# Fitting a helical minibinder to the aromatic face of CspD

The cold shock-like protein CspD has a face built from β-strands, where a tryptophan and several phenylalanines lie exposed among charged and polar side chains. An 83-residue minibinder covered this surface with its second and third helices. All structures and outcomes described here were computed, by comparing predicted complexes, and none was measured.

Target sequence: MDIGIVKWFNNVKGFGFITSDVCEGDIFAHFSEIQAEGYRSLKVGQKVQFELVQGERGASASNITPISEKTL

Starting binder sequence: SPEAKRRIAILEPVGVAVVDKYVPDNPALAADIKRTVKAALPWILGITKDPAGGKRVPEDDLKAYVTDVAPDMVRRLKAVANQ

A model of the two together, with the target as the first chain:
């Protein structure tokens, strides 16, 4: 389980990229991996929890969960 | 795969040209955006495949997809850099 920051996300295309200290390259994020009901999108600069997956197309994120730093 | 590598080689200059056009004065930012564009190309090929038959998406449609995505990356990543 890793922490990253959304670098870019296109809501129309349904994909974007995350950066994290656990990976030197940009980490692909598909809307289908976002853990939320209804509208699945991310915002630039949003902090997320995710699982890093290495594959033939490159690094990607699974089980992407937005993190709220202001709740509690 | 050899076909995916061929398509990436065709698409990469298209995306790079967009970044060079709109980020001529900030080499560090341009390099960062190009890195994201290049990272997207293998995934764009996967996203655009016909799931029913594996039919190849025409090269011109892939170029159009890249010319739609790359300016959006430039616009939004420039906006973040200017904050």
């Amino acid at each position: 389980m890793d922490i990253g920051i959304v670098k870019w996300f296109n809501n129309v295309k349904g994909f974007g990229f995350i950066t994290s200290d656990v990976c030197e390259g940009d980490i692909f994020a598909h809307f289908s991996e976002i853990q939320a009901e209804g509208y699945r999108s991310l915002k630039v600069g949003q902090k997320v929890q995710f699982e890093l997956v290495q594959g033939e197309r490159g690094a990607s994120a699974s089980n992407i969960t937005p993190i709220s730093e202001k709740t509690l | 795969s050899p076909e995916a590598k061929r398509r990436i080689a065709i698409l990469e200059p298209v995306g790079v040209a967009v970044v060079d056009k709109y980020v001529p004065d900030n080499p560090a930012l341009a390099a960062d955006i190009k890195r994201t564009v290049k990272a997207a190309l293998p995934w764009i090929l996967g996203i655009t495949k016909d799931p029913a038959g594996g039919k190849r998406v025409p090269e011109d449609d892939l170029k159009a997809y890249v010319t739609d995505v790359a300016p959006d990356m430039v616009r939004r990543l420039k906006a973040v850099a200017n904050q």

At the start, the binder's helix 2 ran from the target's Lys7 and Asp26 across Phe17, Phe15 and Phe28 to the loop bearing Arg57. Helix 3 lay over the target's Trp8 and Lys13. Each new design made one swap in the binder and was compared with the running best.

## The two contact helices

The first design put leucine in place of Gly46 and was predicted to strengthen binding. Glycine at this point in helix 2 had only grazed the target's Arg57, whereas leucine packed against it, and the binder's Ile44 also settled against the target's Phe15. Arginine has a hydrocarbon stem below its charged tip, which probably gave leucine a suitable surface. Leucine also favors a helix more than glycine does. The swap was carried forward.

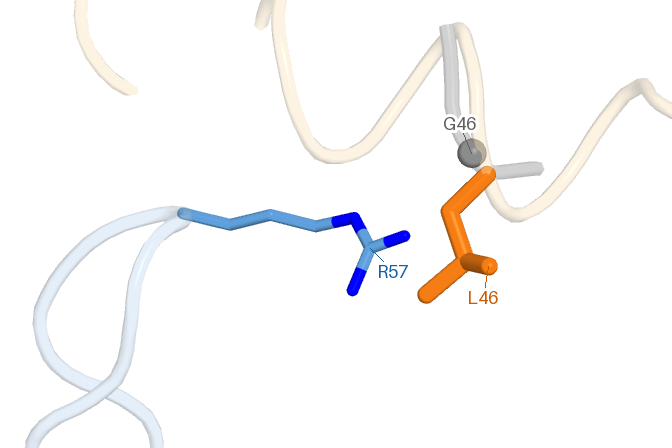
Leucine (orange) in place of the binder's Gly46 (gray), with the target's Arg57 in blue. In every panel, a dashed line is a polar contact in that particular model; the discussion ignores those that don't recur across predictions.

Valine in place of Ala70 left predicted binding about the same. Neither side chain made a lasting contact with the target from this position in helix 3, so the extra bulk apparently had nothing to engage. Alanine was retained.

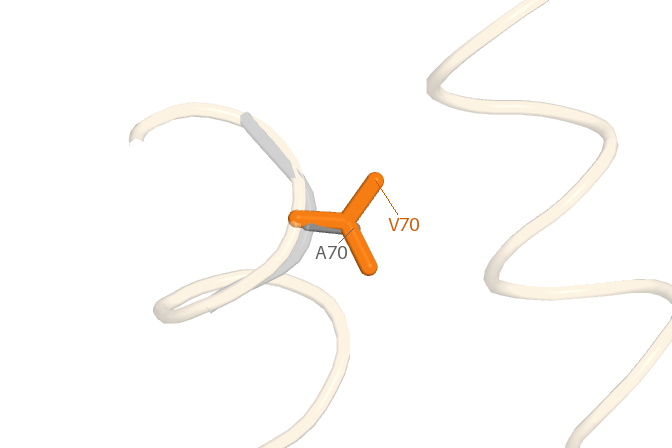
Valine in place of the binder's Ala70, with no target residue near enough to draw.

With tyrosine in place of Asp32, the design was a poorer predicted binder. The aspartate, on helix 2, had formed a salt bridge with the target's Lys7. Tyrosine rested against that lysine but could not balance its charge, and the binder's Arg35, also positive, now lay close to it. Trading an attraction for a likely repulsion may explain the loss, and Asp32 stayed.

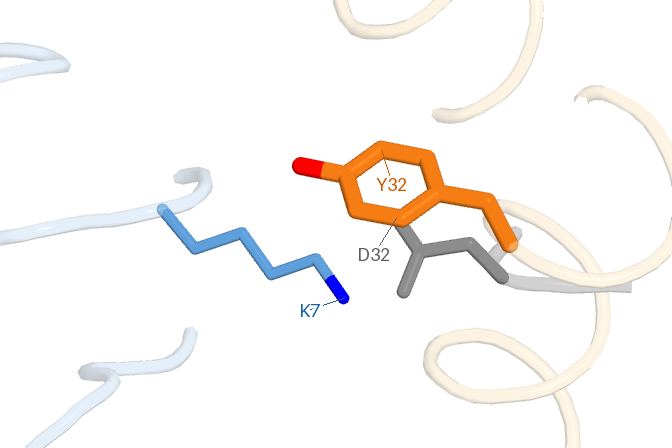
Tyrosine in place of the binder's Asp32, beside the target's Lys7.

Histidine in place of Tyr65 was predicted to weaken binding. From helix 3, tyrosine had lain against both Lys13 and Phe15 of the target. Histidine offered a hydrogen bond to Lys13 instead, while the binder's Ile44 and Val69 also lost their packing with Phe15. One polar contact seemed too little compensation for uncovering a nonpolar ring, and the swap was dropped.

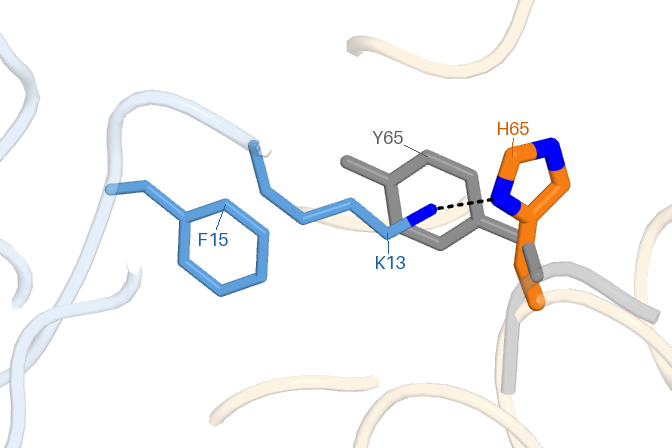
Histidine in place of the binder's Tyr65, with the target's Lys13 and Phe15.

## The aromatic patch and its flanking lysines

Isoleucine in place of Trp43 gave a far poorer predicted binder. This tryptophan in helix 2 had spanned the target's Phe28, Arg57 and Ser60 and made a hydrogen bond to the Arg57 backbone. Isoleucine reached only Phe15 and Phe28. The binder's Pro42 also came away from Arg57, and its Ile44 and Val69 from Phe15, although its Ala40 gained contact with that ring. Nonpolar character alone apparently could not replace the reach and hydrogen-bond donor of the indole ring, so tryptophan remained.

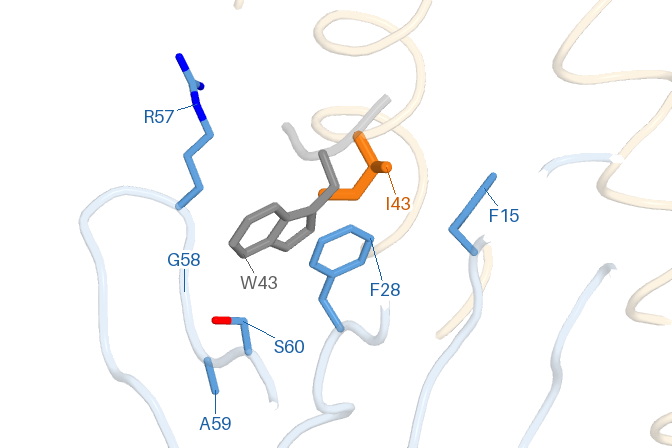
Isoleucine in place of the binder's Trp43, among target residues including Phe15, Phe28, Arg57 and Ser60.

Next came glutamate in place of Ala40, which was predicted to weaken binding greatly. Alanine had held its methyl group against the target's Phe17. The variant could not be placed reliably on the target, so its contacts were unknown. A plausible reading is that a long, charged side chain found neither room nor a charge partner between helix 2 and the aromatic surface. The swap was discarded.

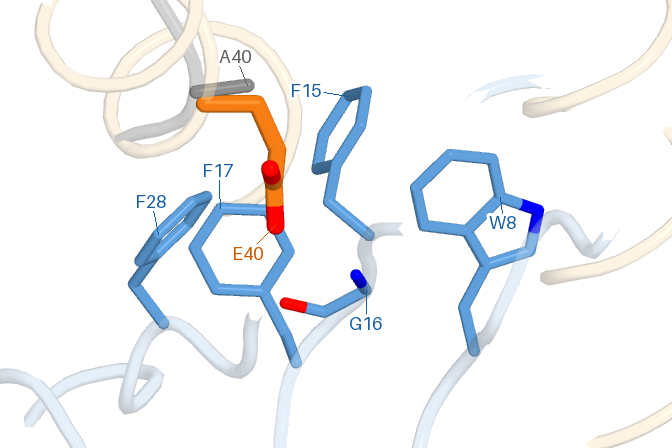
Glutamate in place of the binder's Ala40, overlaid on the earlier design's pose near the target's Trp8, Phe15, Phe17 and Phe28.

Methionine in place of Leu77 made little difference to predicted binding. Both residues leaned from helix 3 onto the target's Lys7, as might be expected of nonpolar side chains of similar size. A new contact between the binder's Trp43 and the target's Phe17 brought no evident benefit, and the running best kept leucine.

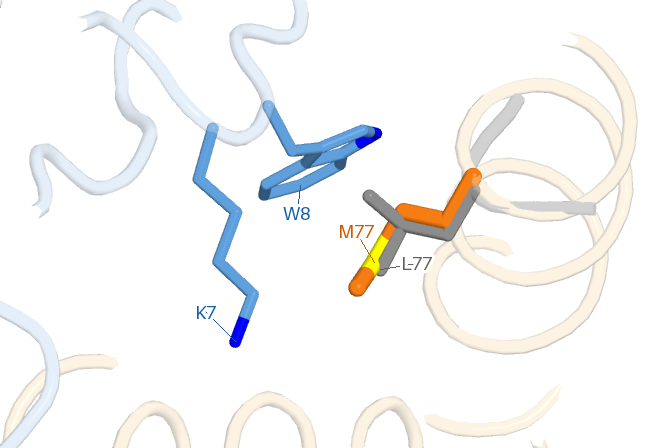
Methionine in place of the binder's Leu77, near the target's Lys7 and Trp8.

The design with arginine in place of Ile47 was a much poorer predicted binder. Isoleucine in helix 2 had covered part of the target's Phe15, but arginine lay against the target's His30 instead. The binder's Ile44 lost Phe15 too, and its Trp43 lost the hydrogen bond to the target's Arg57 backbone. The charged side chain probably suited the patch badly and unsettled its neighbors. Ile47 was kept.

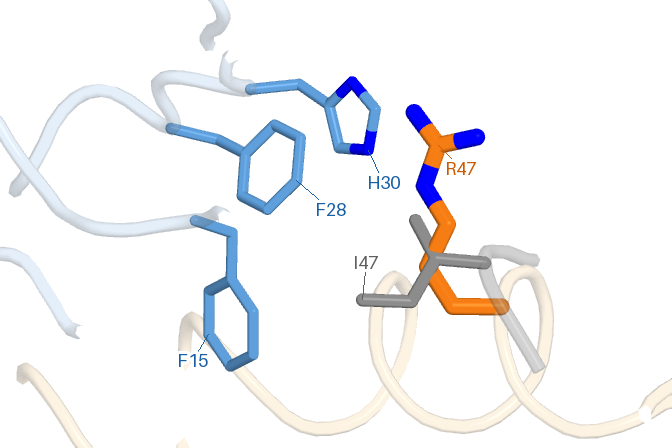
Arginine in place of the binder's Ile47, with the target's Phe15, Phe28 and His30.

Glutamine in place of Trp43 was predicted to weaken binding sharply. No dependable arrangement of the complex emerged to compare with tryptophan's hold on the target's Phe28, Arg57 and Ser60. Glutamine can donate a hydrogen bond, but it lacks the broad, flat surface that this site appeared to need. The running best was unchanged.

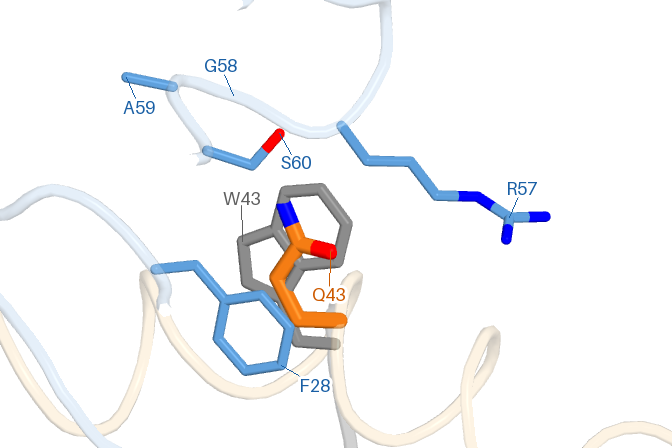
Glutamine in place of the binder's Trp43, with the target's Phe28 and Arg57 through Ser60.

With glutamate in place of Asp68, predicted binding held about level. Either acid on helix 3 packed against the target's Lys13 and formed a salt bridge with it. The flexible lysine presumably accommodated the extra methylene group, and with nothing gained, aspartate stayed.

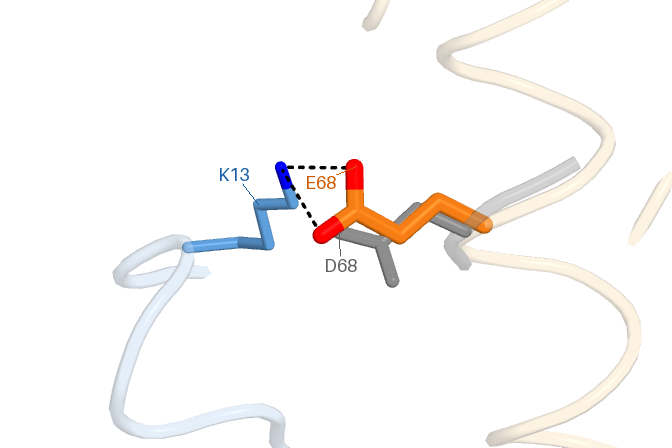
Glutamate in place of the binder's Asp68, beside the target's Lys13.

Serine in place of Trp43 produced a far poorer predicted binder. Its position on the target was too uncertain for contacts to be assigned, but serine is much too short to stretch from the target's Phe28 to Arg57 as tryptophan had. It was not adopted. Nonpolar, amide and small polar replacements had all fared badly, suggesting that the size and shape of the indole mattered.

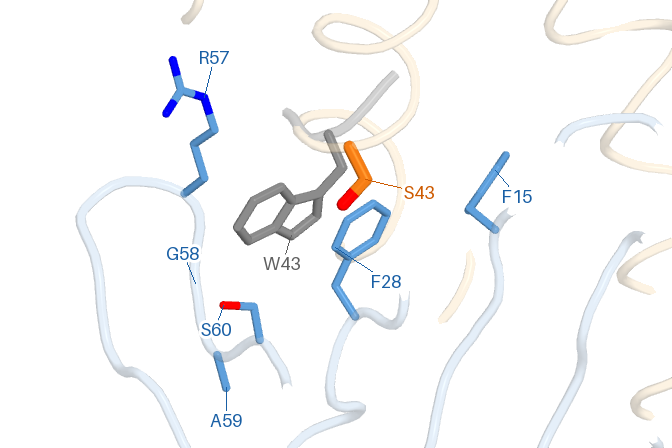
Serine in place of the binder's Trp43, overlaid on the earlier design's pose near the target's Phe15, Phe28 and Arg57 through Ser60.

## Outside the contact surface

Proline in place of Ala4 was predicted to strengthen binding. Neither residue, near the start of helix 1, kept any steady contact with the target. The only change at the interface was that the binder's Asp68 stopped packing against the target's Lys13, so the contacts did not explain the gain. Proline is often comfortable in the first turn of a helix, though any such effect here was conjecture. This design, which also carried Leu46, became the running best.

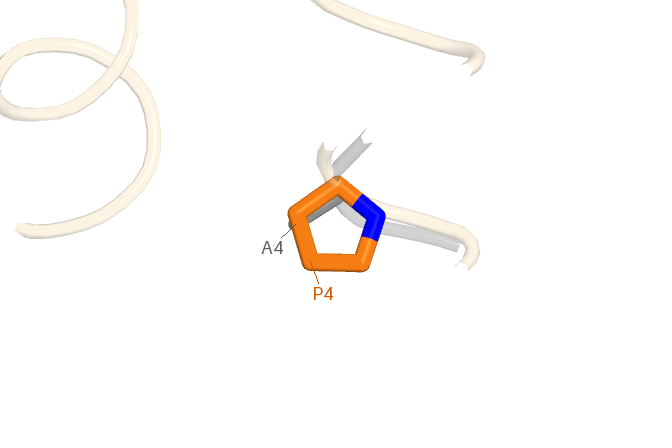
Proline in place of the binder's Ala4, with no target residue near enough to draw.

Glutamate in place of Pro51 made a better predicted binder. This helix 2 position stayed clear of the target before and after, but the binder's Ile47 now reached the target's Phe28 as well as Phe15. Removing proline's backbone constraint may have let the helix sit a little differently on the rings. The swap was carried forward with Leu46 and Pro4.

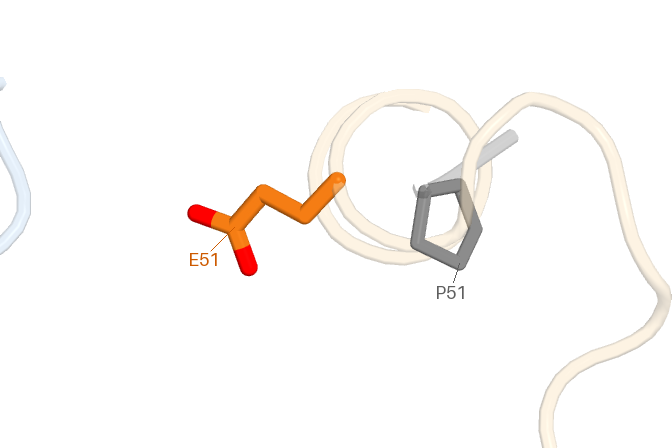
Glutamate in place of the binder's Pro51, with no target residue close enough to appear.

## Around the target's Trp8

Alanine in place of Arg76 had no clear effect on predicted binding. Arginine in helix 3 had lain against the target's Trp8 and hydrogen-bonded to the backbone of its Phe9, while alanine only brushed Trp8. Those contacts apparently added little, perhaps because holding a long, flexible side chain still has a cost of its own. The running best kept arginine.

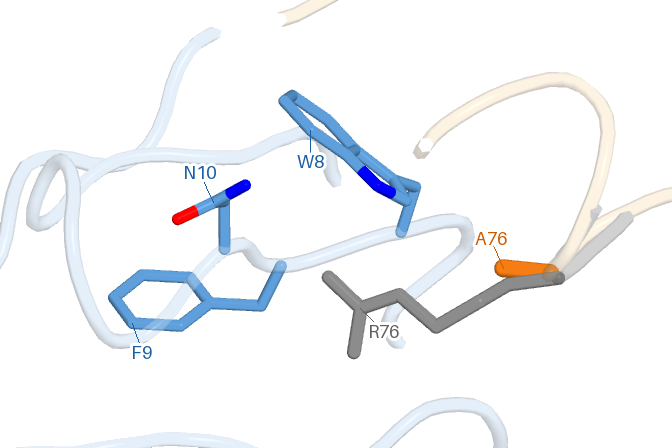
Alanine in place of the binder's Arg76, with the target's Trp8, Phe9 and Asn10.

Glycine in place of Met73 was predicted to weaken binding severely. Methionine had packed against the target's Trp8, which glycine scarcely reached. The binder's Leu77 gained contact with the ring, but its Asp72 lost a hydrogen bond to it. Glycine probably left a hollow and may also have loosened helix 3, so Met73 stayed. Two neighbors touching the same ring had thus differed greatly in apparent importance.

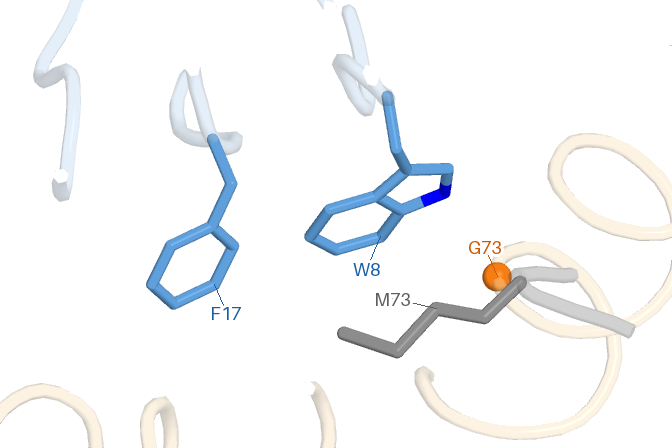
Glycine in place of the binder's Met73, with the target's Trp8 and Phe17.

## Along helix 2 and the tip of helix 3

Valine in place of Ile44 gave neither a better nor a poorer predicted binder. In the running best at this stage, the helix 2 isoleucine only skimmed the target's Phe15, and the shorter valine made no persistent contact. There seemed to be little to lose, and isoleucine remained.

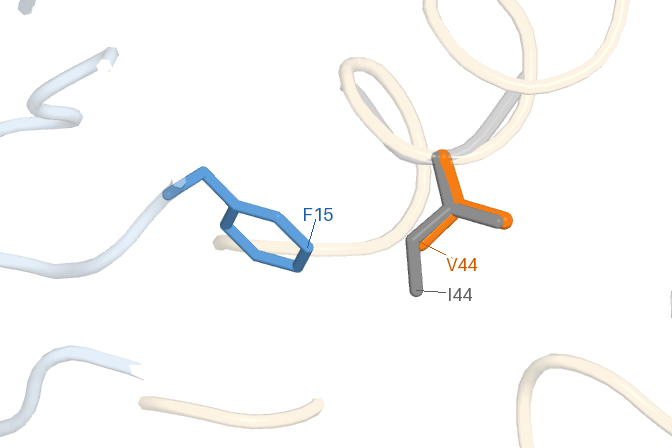
Valine in place of the binder's Ile44, near the target's Phe15.

With alanine in place of Val80, predicted binding was essentially unchanged. Both side chains, near the end of helix 3, made only glancing contact with the target's Val44, which probably explained why size mattered so little. The swap was not carried forward.

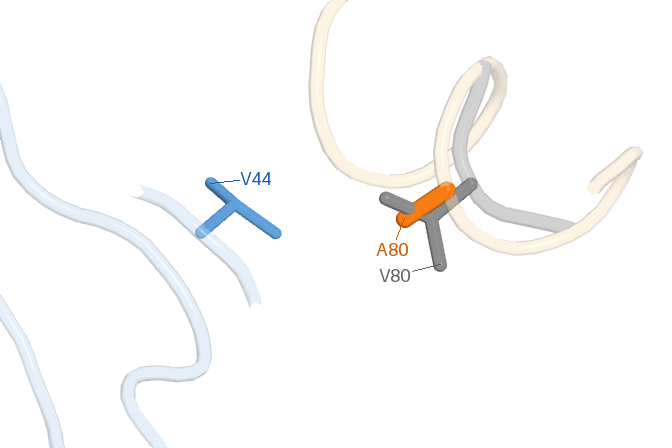
Alanine in place of the binder's Val80, near the target's Val44.

Histidine in place of Thr36 yielded a much poorer predicted binder. Threonine in helix 2 had hydrogen-bonded to the target's Lys7 and Asp26 while resting on Phe17. Histidine kept both hydrogen bonds but packed against Lys7 instead. The binder also lost the salt bridge from Asp32 and the packing of Ala39 and Tyr65 on the target's Phe17 and Phe15, respectively. The larger ring probably disturbed a close fit, and threonine was retained.

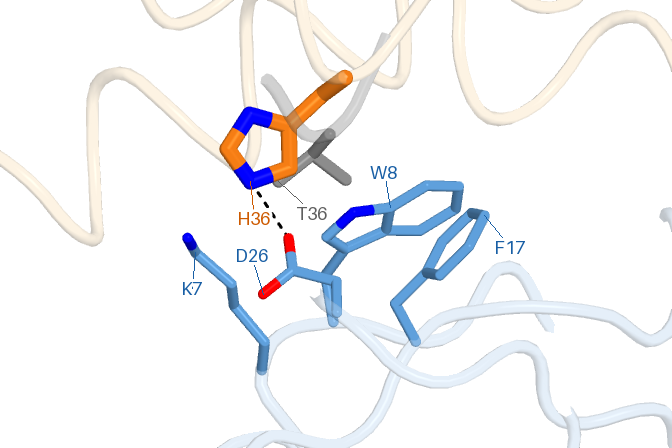
Histidine in place of the binder's Thr36, with the target's Lys7, Trp8, Phe17 and Asp26.

## The interface as a whole

The best design overall combined proline in place of Ala4, leucine in place of Gly46 and glutamate in place of Pro51. It was a far better predicted binder than the starting design, and its interface was modelled with confidence.

Final binder sequence: SPEPKRRIAILEPVGVAVVDKYVPDNPALAADIKRTVKAALPWILLITKDEAGGKRVPEDDLKAYVTDVAPDMVRRLKAVANQ

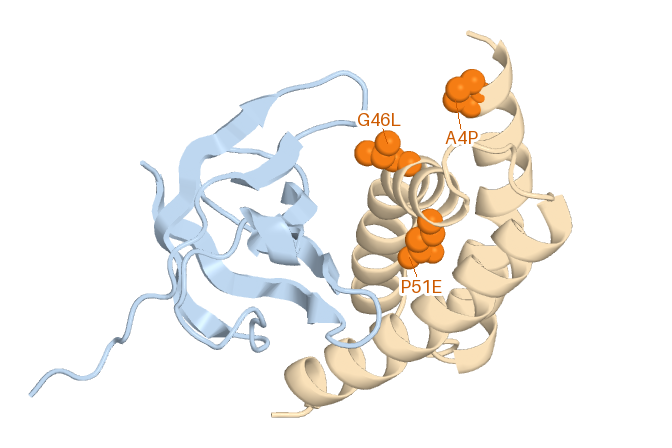
The final complex, with the target pale blue, the binder pale orange and the side chains that differ from the start as orange spheres.

The predictions favored a binder that covered the target's aromatic rings with closely fitted, largely nonpolar side chains. On helix 2, that meant tryptophan at position 43 for the target's Phe28 and Arg57 loop, isoleucine at 47 for Phe15 and Phe28, and compact residues over Phe17, namely alanine at 40 and a hydrogen-bonding threonine at 36. On helix 3, it meant tyrosine at 65 for the target's Lys13 and Phe15, and methionine at 73 for Trp8.

Around that core, they favored leucine at binder position 46 against the target's Arg57 and aspartate at 32 opposite Lys7, while either acid served at 68 opposite Lys13. The binder's Pro4 and Glu51 helped without steady target contact, and positions 44, 70, 76, 77 and 80 tolerated the one swap tried at each. The predictions argued against charged side chains at 40 or 47, extra bulk at 36, smaller residues at 43, 65 or 73, and loss of the negative charge at 32.